# Design review of a minibinder for a peptidase A2 domain

The target was a peptidase A2 domain-containing protein from a Dehalococcoidia bacterium.

Target sequence: MDYKYSKRFDPPAPVVELSICAPLSNASTSSVALVDSGADITVVPEPIISRLRLRRVDSMSASGFGKGVIEATVYSAILGVEGILNPKIYRILSWNEDYALIGRDLLNKLIAVLNGPNEELGLREV

Starting minibinder sequence: MTSYKVIVDPFEDEDGNPKADVEIKRTTDGSTLKADGTVDLSEAEDLLEQAKESGAEYEIIVN

The two are predicted to dock like this:
Amino acid sequence: MDYKYSKRFDPPAPVVELSICAPLSNASTSSVALVDSGADITVVPEPIISRLRLRRVDSMSASGFGKGVIEATVYSAILGVEGILNPKIYRILSWNEDYALIGRDLLNKLIAVLNGPNEELGLREV
Amino acid sequence: MTSYKVIVDPFEDEDGNPKADVEIKRTTDGSTLKADGTVDLSEAEDLLEQAKESGAEYEIIVN
């Protein structure tokens, strides 16, 4: 499955739609998600936490958001990428941006091809 | 009509950490969707508590 890079980012960036759902709910939402192999764990916009009433399951120290080390709340959520990654349960963080980061927690289950010259992202499940 | 079943299969990983394989089945008017994952045992216990609170069906596998 091939996806165009998003020009919402400068330079253009590899994005995909991330599906997010609470474990015992039929309500779901989606977010534009930046493919980020530098992220250990997937991060979603804060409003999604409250919209889906995601439950806090832990806390951890987190860094790499350009703001030093912060204490981050860990939530449990079902994540998926339609047609690519079947729904599975993940631990996720939140942040104040309006887009998500897909980290290595999801990416290590996928073959991702970053075709910079064509500004295309290829994703498939192995 | 939507119903849920939570299946929890506890185990210890290779390092002795308590874990569980979890499956959540969501059934809506005869259609079933599944989500699964391996989580810390404490996270699975919280999910079982959520199931009890909401009246969802649950099962704990014992070996």

However plausible they look, the structures and binding effects described here were all computed rather than measured.

## 1. p.Ala35Asn

The p.Ala35Asn mutant was predicted to be less able to bind the target. Binder Ala35, on strand 3, had rested against target Ile78 and Pro87; with asparagine there, the binder could not be placed reliably. A larger, polar amide probably suited this nonpolar patch poorly. The starting sequence remained the working design.

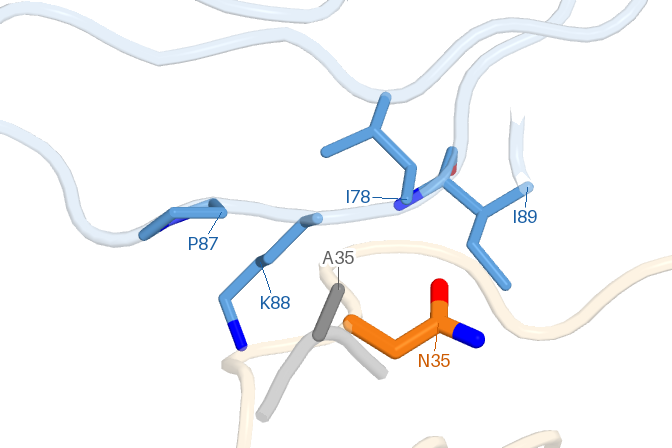
Binder p.Ala35Asn is laid onto the earlier pose, with the old side chain gray, the new one orange, and target Ile78, Pro87, Lys88 and Ile89 blue. In every panel, a dashed line is a polar contact in that particular model; the text goes by what most predictions agree on, which may be fewer bonds.

## 2. p.Gly37Asp, p.Asp46Thr and p.Ala51Phe

Together, p.Gly37Asp, p.Asp46Thr and p.Ala51Phe weakened predicted binding. Asp46, on the binder's helix, had formed a salt bridge with target Arg55, while binder Gly37 and Ala51 only grazed target Ile89 and Leu24, respectively. No dependable complex emerged, so losing the charge pair and crowding the two small sites were only possible explanations. None of the replacements was kept.

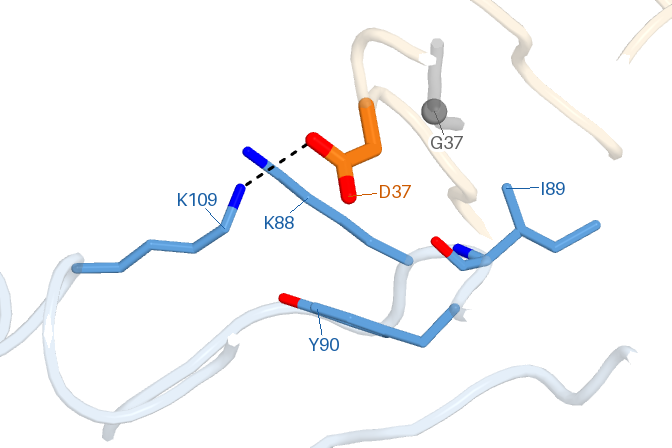
Binder p.Gly37Asp is shown with target Lys88, Ile89, Tyr90 and Lys109.

## 3. p.Glu43Asp and p.Ala51Ile

With p.Glu43Asp and p.Ala51Ile, the modelled association deteriorated. Binder Glu43 had lain against target Val57 and Arg91 and paired with the latter's charge. Aspartate keeps the charge but shortens the reach, and isoleucine adds bulk near target Leu24. The mutant's placement was too uncertain to tell which mattered, and both were dropped.

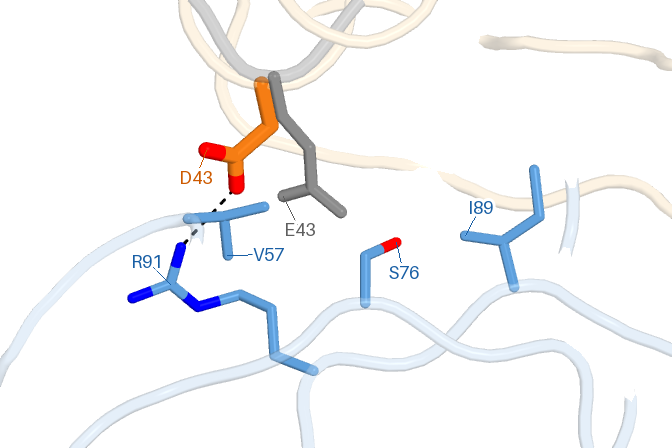
Binder p.Glu43Asp is shown with target Val57, Ser76, Ile89 and Arg91.

## 4. p.Ala35Arg, p.Glu43Met and p.Asp46Pro

Next came p.Ala35Arg, p.Glu43Met and p.Asp46Pro, which worsened computed binding. They put a long, charged side chain at the site facing target Ile78 and Pro87 and removed acidic partners of target Arg91 and Arg55. Proline may also have disturbed the binder's helix. With no trustworthy pose, the causes could not be separated, and the working design stood.

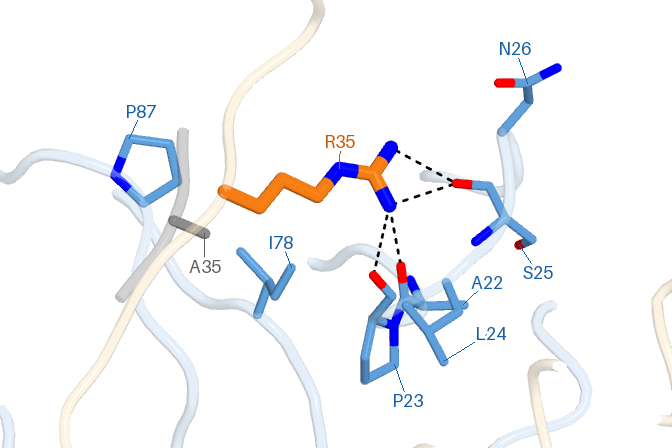
Binder p.Ala35Arg is shown with target Ala22 through Asn26, Ile78 and Pro87.

## 5. p.Arg26His, p.Asp36Tyr and p.Asp46Asn

The mutant carrying p.Arg26His, p.Asp36Tyr and p.Asp46Asn was expected to bind less well. Binder Arg26 had touched target Asn26, and binder Asp36 had made a salt bridge with target Lys88 and a backbone-to-backbone hydrogen bond with target Ile89. Neutralizing both aspartates plausibly cost the attraction to target Lys88 and Arg55, although no reliable structure showed this. The mutant was set aside.

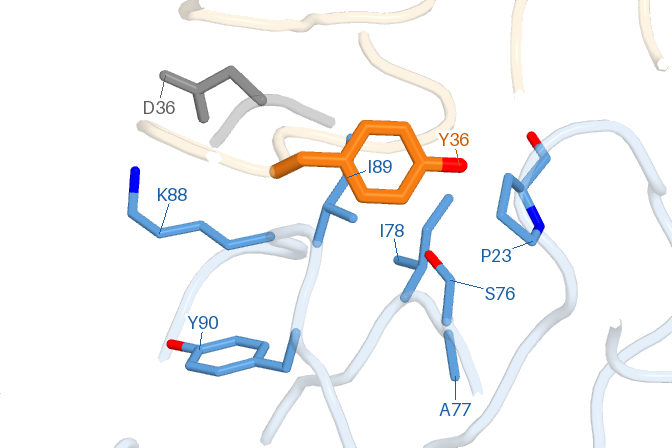
Binder p.Asp36Tyr is laid onto the earlier pose among target residues including Ile78, Lys88, Ile89 and Tyr90.

## 6. p.Tyr4His

The replacement p.Tyr4His strengthened predicted binding. On binder strand 1, Tyr4 had packed against target Leu24 and Ser25 and hydrogen-bonded to the backbone of target Asn26. Histidine kept the packing but bonded to the backbone of target Leu24 and Ser25 instead. Binder Lys34 also gained hydrogen bonds to the target backbone at Ala22, Pro23 and Ser25. Closer polar engagement of this loop may have explained the gain, and the mutant became the working design.

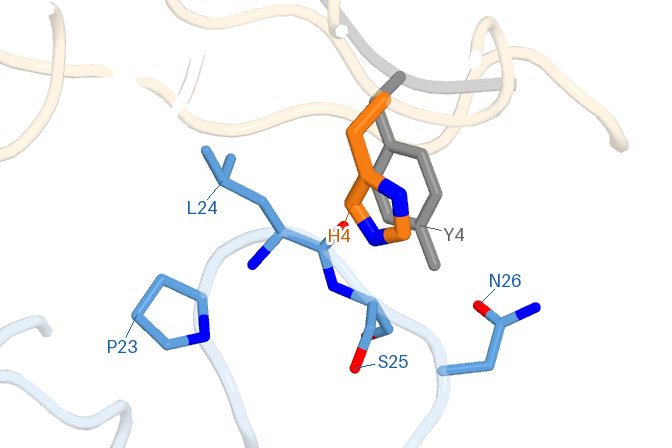
Binder p.Tyr4His is shown with target Pro23, Leu24, Ser25 and Asn26.

## 7. p.Ile24Val and p.Asp46Met

With p.Ile24Val and p.Asp46Met, the computed association deteriorated sharply. Binder Ile24, on strand 2, had contacted target Pro23 and Ile89, and in this working design binder Asp46 lay against target Val57. Valine may have underfilled the nonpolar site, while methionine removed a charge near target Arg55. The mutant found no convincing placement and was discarded.

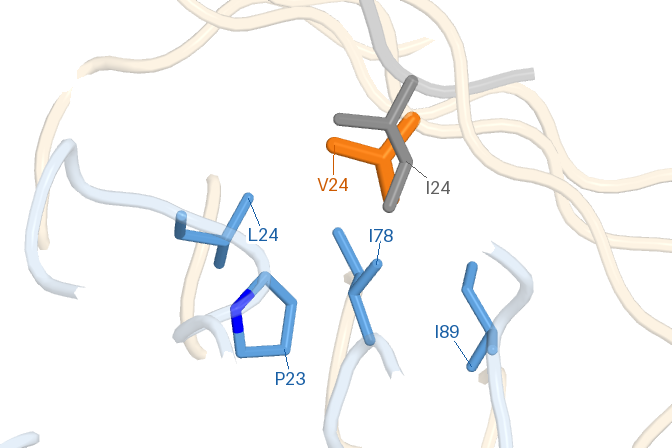
Binder p.Ile24Val is shown with target Pro23, Leu24, Ile78 and Ile89.

## 8. p.Ala35Thr and p.Gln50Tyr

The next pair was p.Ala35Thr and p.Gln50Tyr, which greatly worsened predicted binding. Binder Ala35 had nestled against target Ile78, Pro87 and Lys88, and binder Gln50 against target Arg55. Both replacements added bulk, and the binding geometry became uncertain. The result fitted a preference for alanine at binder position 35, though tyrosine could have contributed too. Neither was retained.

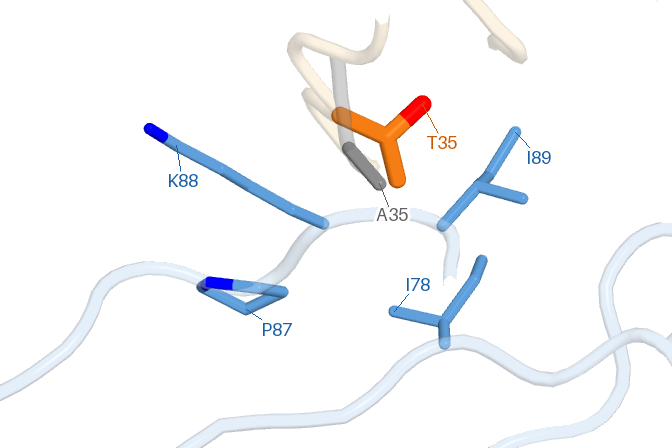
Binder p.Ala35Thr is shown with target Ile78, Pro87, Lys88 and Ile89.

## 9. p.Leu33Phe and p.Leu47Phe

The p.Leu33Phe and p.Leu47Phe mutant was predicted to be better able to bind. Binder Leu33, on strand 3, had made no lasting target contact, whereas Phe33 reached target Ile78, Pro87 and Ile89. On the binder's helix, Leu47 had met target Pro23 and Leu24; Phe47 met target Pro23 and Ser76.

The binder shifted: its Lys34 traded hydrogen bonds to target Ala22 and Pro23 for a backbone bond with target Ile89, a residue that binder Val22 no longer touched. Binder Asp36 gained contact with target Tyr90 and a salt bridge to target Lys109. The larger rings probably covered the nonpolar surface better, though neither was introduced alone. Both entered the working design.

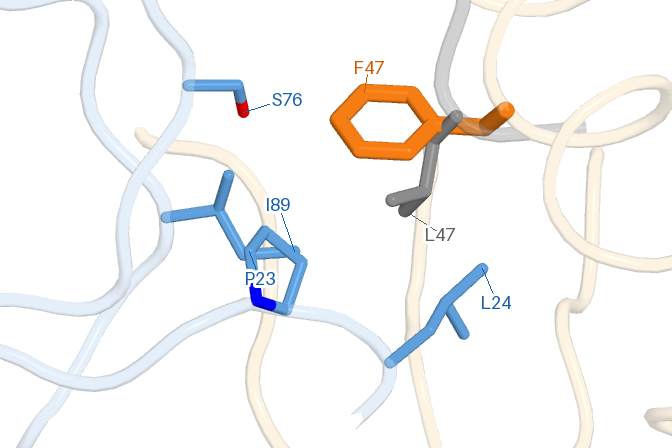
Binder p.Leu47Phe is shown with target Pro23, Leu24, Ser76 and Ile89.

## 10. p.His4Trp and p.Asp29Asn

Combining p.His4Trp and p.Asp29Asn weakened modelled binding. Binder Trp4 still lay against target Leu24 and Ser25 but lacked histidine's hydrogen bond to the Ser25 backbone. Binder loop position 29 had no steady target contact in either form. Elsewhere, binder Phe33 and Lys34 lost contacts with target Ile89, while binder Val22 and Ala35 regained packing. The decline could not be assigned to either replacement, and neither was kept.

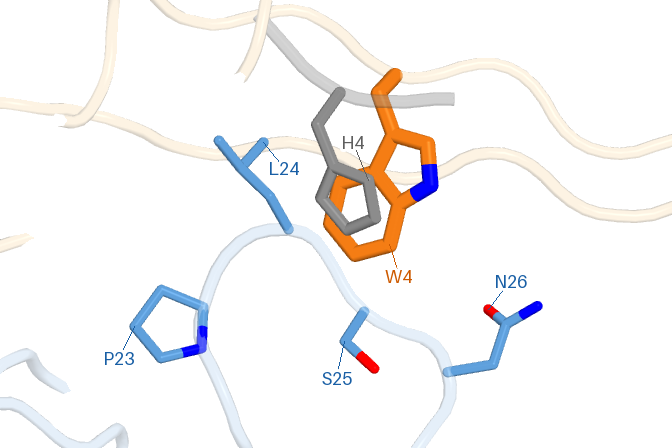
Binder p.His4Trp is shown with target Pro23, Leu24, Ser25 and Asn26.

## 11. p.His4Trp and p.Glu43Val

With p.His4Trp and p.Glu43Val, the predicted association held about level. Binder Trp4 again kept the packing without the hydrogen bond, and binder Val43 only brushed target Arg91, where glutamate had formed a salt bridge. Other losses included the bridge between binder Asp46 and target Arg55. The contacts did not explain why this cost so little, but the result suggested that neither bridge was indispensable here. The working design stayed unchanged.

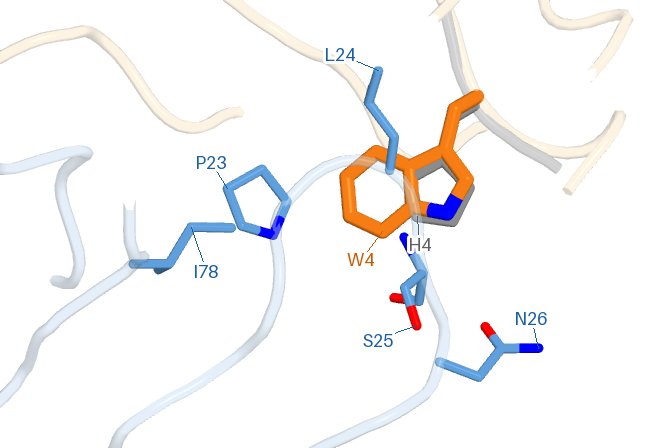
Binder p.His4Trp is shown with target Pro23 through Asn26 and Ile78.

## 12. p.Phe47Leu and p.Gln50Asn

Then came p.Phe47Leu and p.Gln50Asn, which made computed binding far worse. Binder Leu47 touched target Leu24 in place of Pro23 and Ser76. Binder Asn50 stayed against target Arg55 and hydrogen-bonded to it, but lost glutamine's contact with target Leu24. The binder moved, and its His4 came away from target Leu24 and Ser25. Shrinking both helix residues may have undermined the seating against that loop. The pair was rejected.

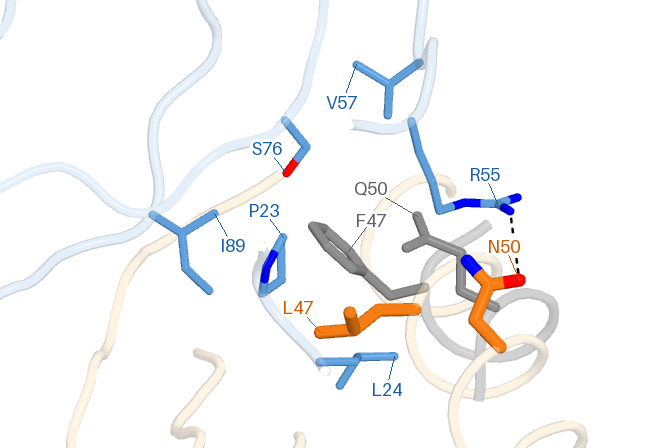
Binder p.Phe47Leu and p.Gln50Asn are shown with target Pro23, Leu24, Arg55, Val57, Ser76 and Ile89.

## 13. p.Arg26Met, p.Thr32Ile and p.Phe47Val

The mutant with p.Arg26Met, p.Thr32Ile and p.Phe47Val was expected to be far less able to bind. Binder Arg26 had hydrogen-bonded to target Asn26, and binder Thr32 had skimmed target Pro87. Methionine's side chain cannot donate that bond, and valine was probably too small to replace the ring against target Pro23 and Ser76. No credible pose was available to check either idea, and the working design stood.

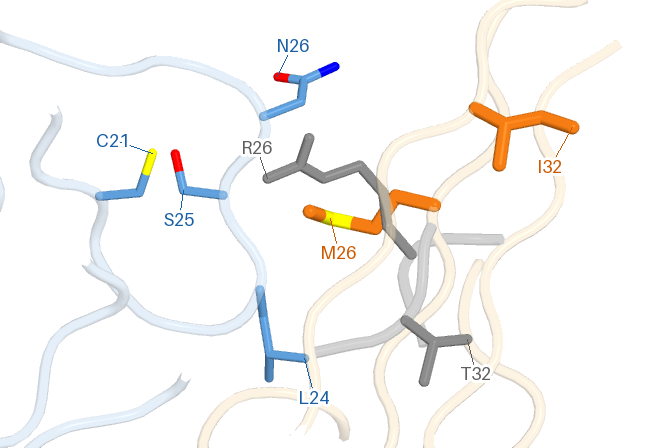
Binder p.Arg26Met and p.Thr32Ile are shown with target Cys21, Leu24, Ser25 and Asn26.

## 14. p.Asp9Thr

On its own, p.Asp9Thr weakened predicted binding. This position on binder strand 1 had no persistent target contact before or after. Nevertheless, binder Arg26 lost its hydrogen bond to target Asn26, and binder Phe33 and Lys34 lost contacts with target Ile89, while binder Val22 and Ala35 gained packing. The effect was presumably indirect, and the replacement was dropped.

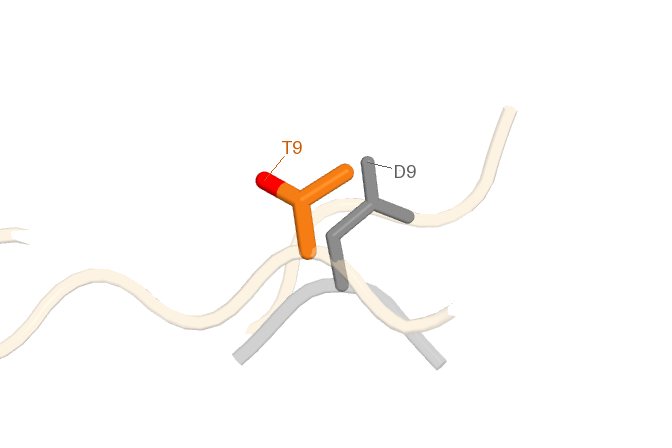
Binder p.Asp9Thr is shown with no target residue near enough to draw.

## 15. p.His4Tyr, p.Gln50Arg and p.Glu59Gln

With p.His4Tyr, p.Gln50Arg and p.Glu59Gln, the modelled association deteriorated. Binder Tyr4 kept the loop packing but bonded to the backbone of target Asn26 rather than Ser25. Binder Arg50 still contacted target Leu24 and Arg55, now bringing two positive charges close together. Position 59, on binder strand 4, stayed out of steady contact. Repulsion and the return to tyrosine could each have contributed to the decline and an accompanying shift in pose. Nothing was carried forward.

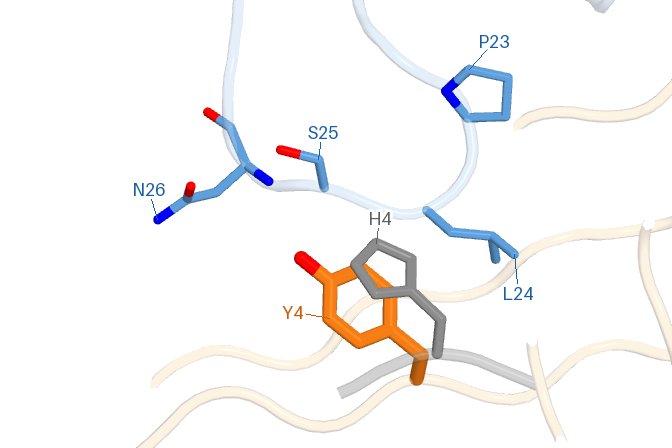
Binder p.His4Tyr is shown with target Pro23, Leu24, Ser25 and Asn26.

## 16. p.His4Trp, p.Ile7Thr and p.Leu48Met

The next mutant combined p.His4Trp, p.Ile7Thr and p.Leu48Met, which greatly improved predicted binding. Binder Trp4 lay against target Leu24 and Ser25 without histidine's hydrogen bond. Binder positions 7, on strand 1, and 48, on the helix, made no steady target contact before or after. Binder Val22 regained target Ile89 as binder Ile24 and Phe33 left it; binder Ala35 regained target Ile78 and Pro87, and binder Val6 left target Leu24.

Similar rearrangements had accompanied poorer mutants, so the contacts did not explain the gain. Because tryptophan had brought no improvement with other partners, the combination may have mattered, perhaps through the binder's internal packing. All three replacements joined the working design.

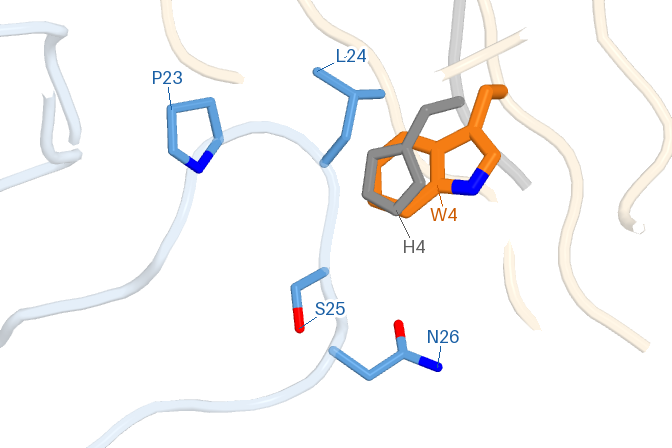
Binder p.His4Trp is shown with target Pro23, Leu24, Ser25 and Asn26.

## 17. p.Asp9Thr, p.Lys25Glu and p.Thr32Val

The p.Asp9Thr, p.Lys25Glu and p.Thr32Val mutant was predicted to bind about as well as the working design. None of these binder strand positions held a target contact in either form, although binder Glu43 gained a hydrogen bond to target Ser76. The earlier cost of p.Asp9Thr was not evident, perhaps because of its partners or the changed background. The replacements were not adopted.

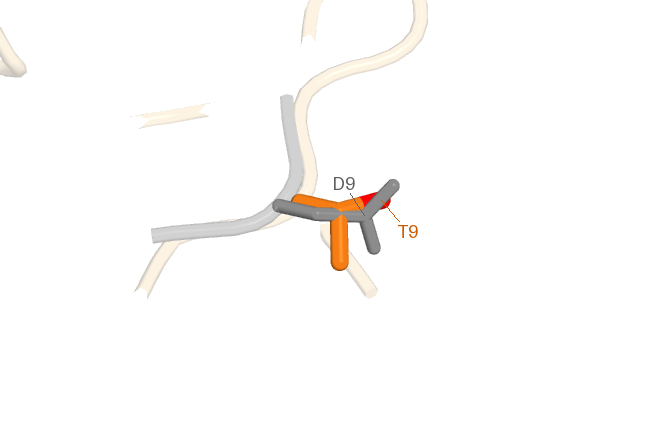
Binder p.Asp9Thr is shown with no target residue within drawing distance.

## The resulting design

Mutant 16 was the best overall, with far better predicted binding than the start and a confidently modelled interface. Relative to the start, it carried p.Tyr4Trp, p.Ile7Thr, p.Leu33Phe, p.Leu47Phe and p.Leu48Met.

Final sequence: MTSWKVTVDPFEDEDGNPKADVEIKRTTDGSTFKADGTVDLSEAEDFMEQAKESGAEYEIIVN

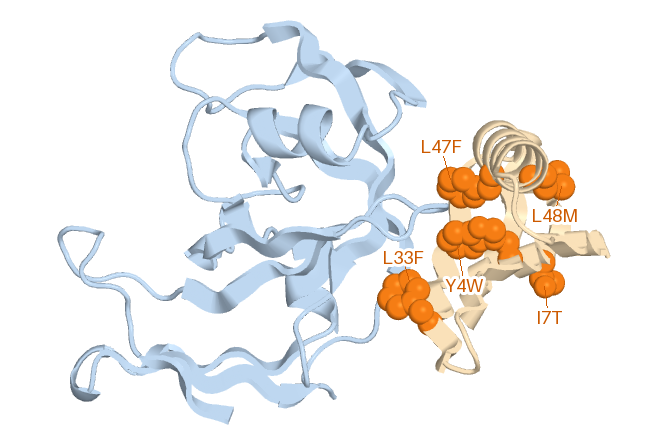
The whole final complex is shown with the target pale blue, the binder pale orange, and side chains that differ from the start as orange spheres.

## What the predictions favored

The predictions favored broad nonpolar coverage of the target's strands and neighboring loop. In the final complex, binder Phe33 covered target Cys21, Ile78 and Pro87, and binder Phe47 covered target Pro23, Leu24 and Ile89, supported by the binder's aliphatic Val22, Ile24 and Val39. Small, nonpolar Ala35 on the binder suited target Ile78 and Pro87. At binder position 4, a ring lay against target Leu24 and Ser25: histidine outperformed tyrosine directly, while tryptophan came out ahead only alongside binder Thr7 and Met48.

Around this core, the favored design matched acids to the target's bases: binder Asp36 to target Lys88, binder Asp40 and Glu43 to target Arg91, and binder Asp46 to target Arg55, although Glu43 was replaceable in one combination. Binder Asp36 also paired backbones with target Ile89, binder Arg26 hydrogen-bonded to target Ser25 and Asn26, and the binder's neutral Gln50 lay against target Leu24 and Arg55.

The predictions disfavored enlarging binder Ala35 or Ala51, shrinking Phe47, removing the acids at binder positions 36 and 46, and placing positive charge beside target Arg55. Apart from p.Ala35Asn, these cautions rested on combined replacements and remained provisional.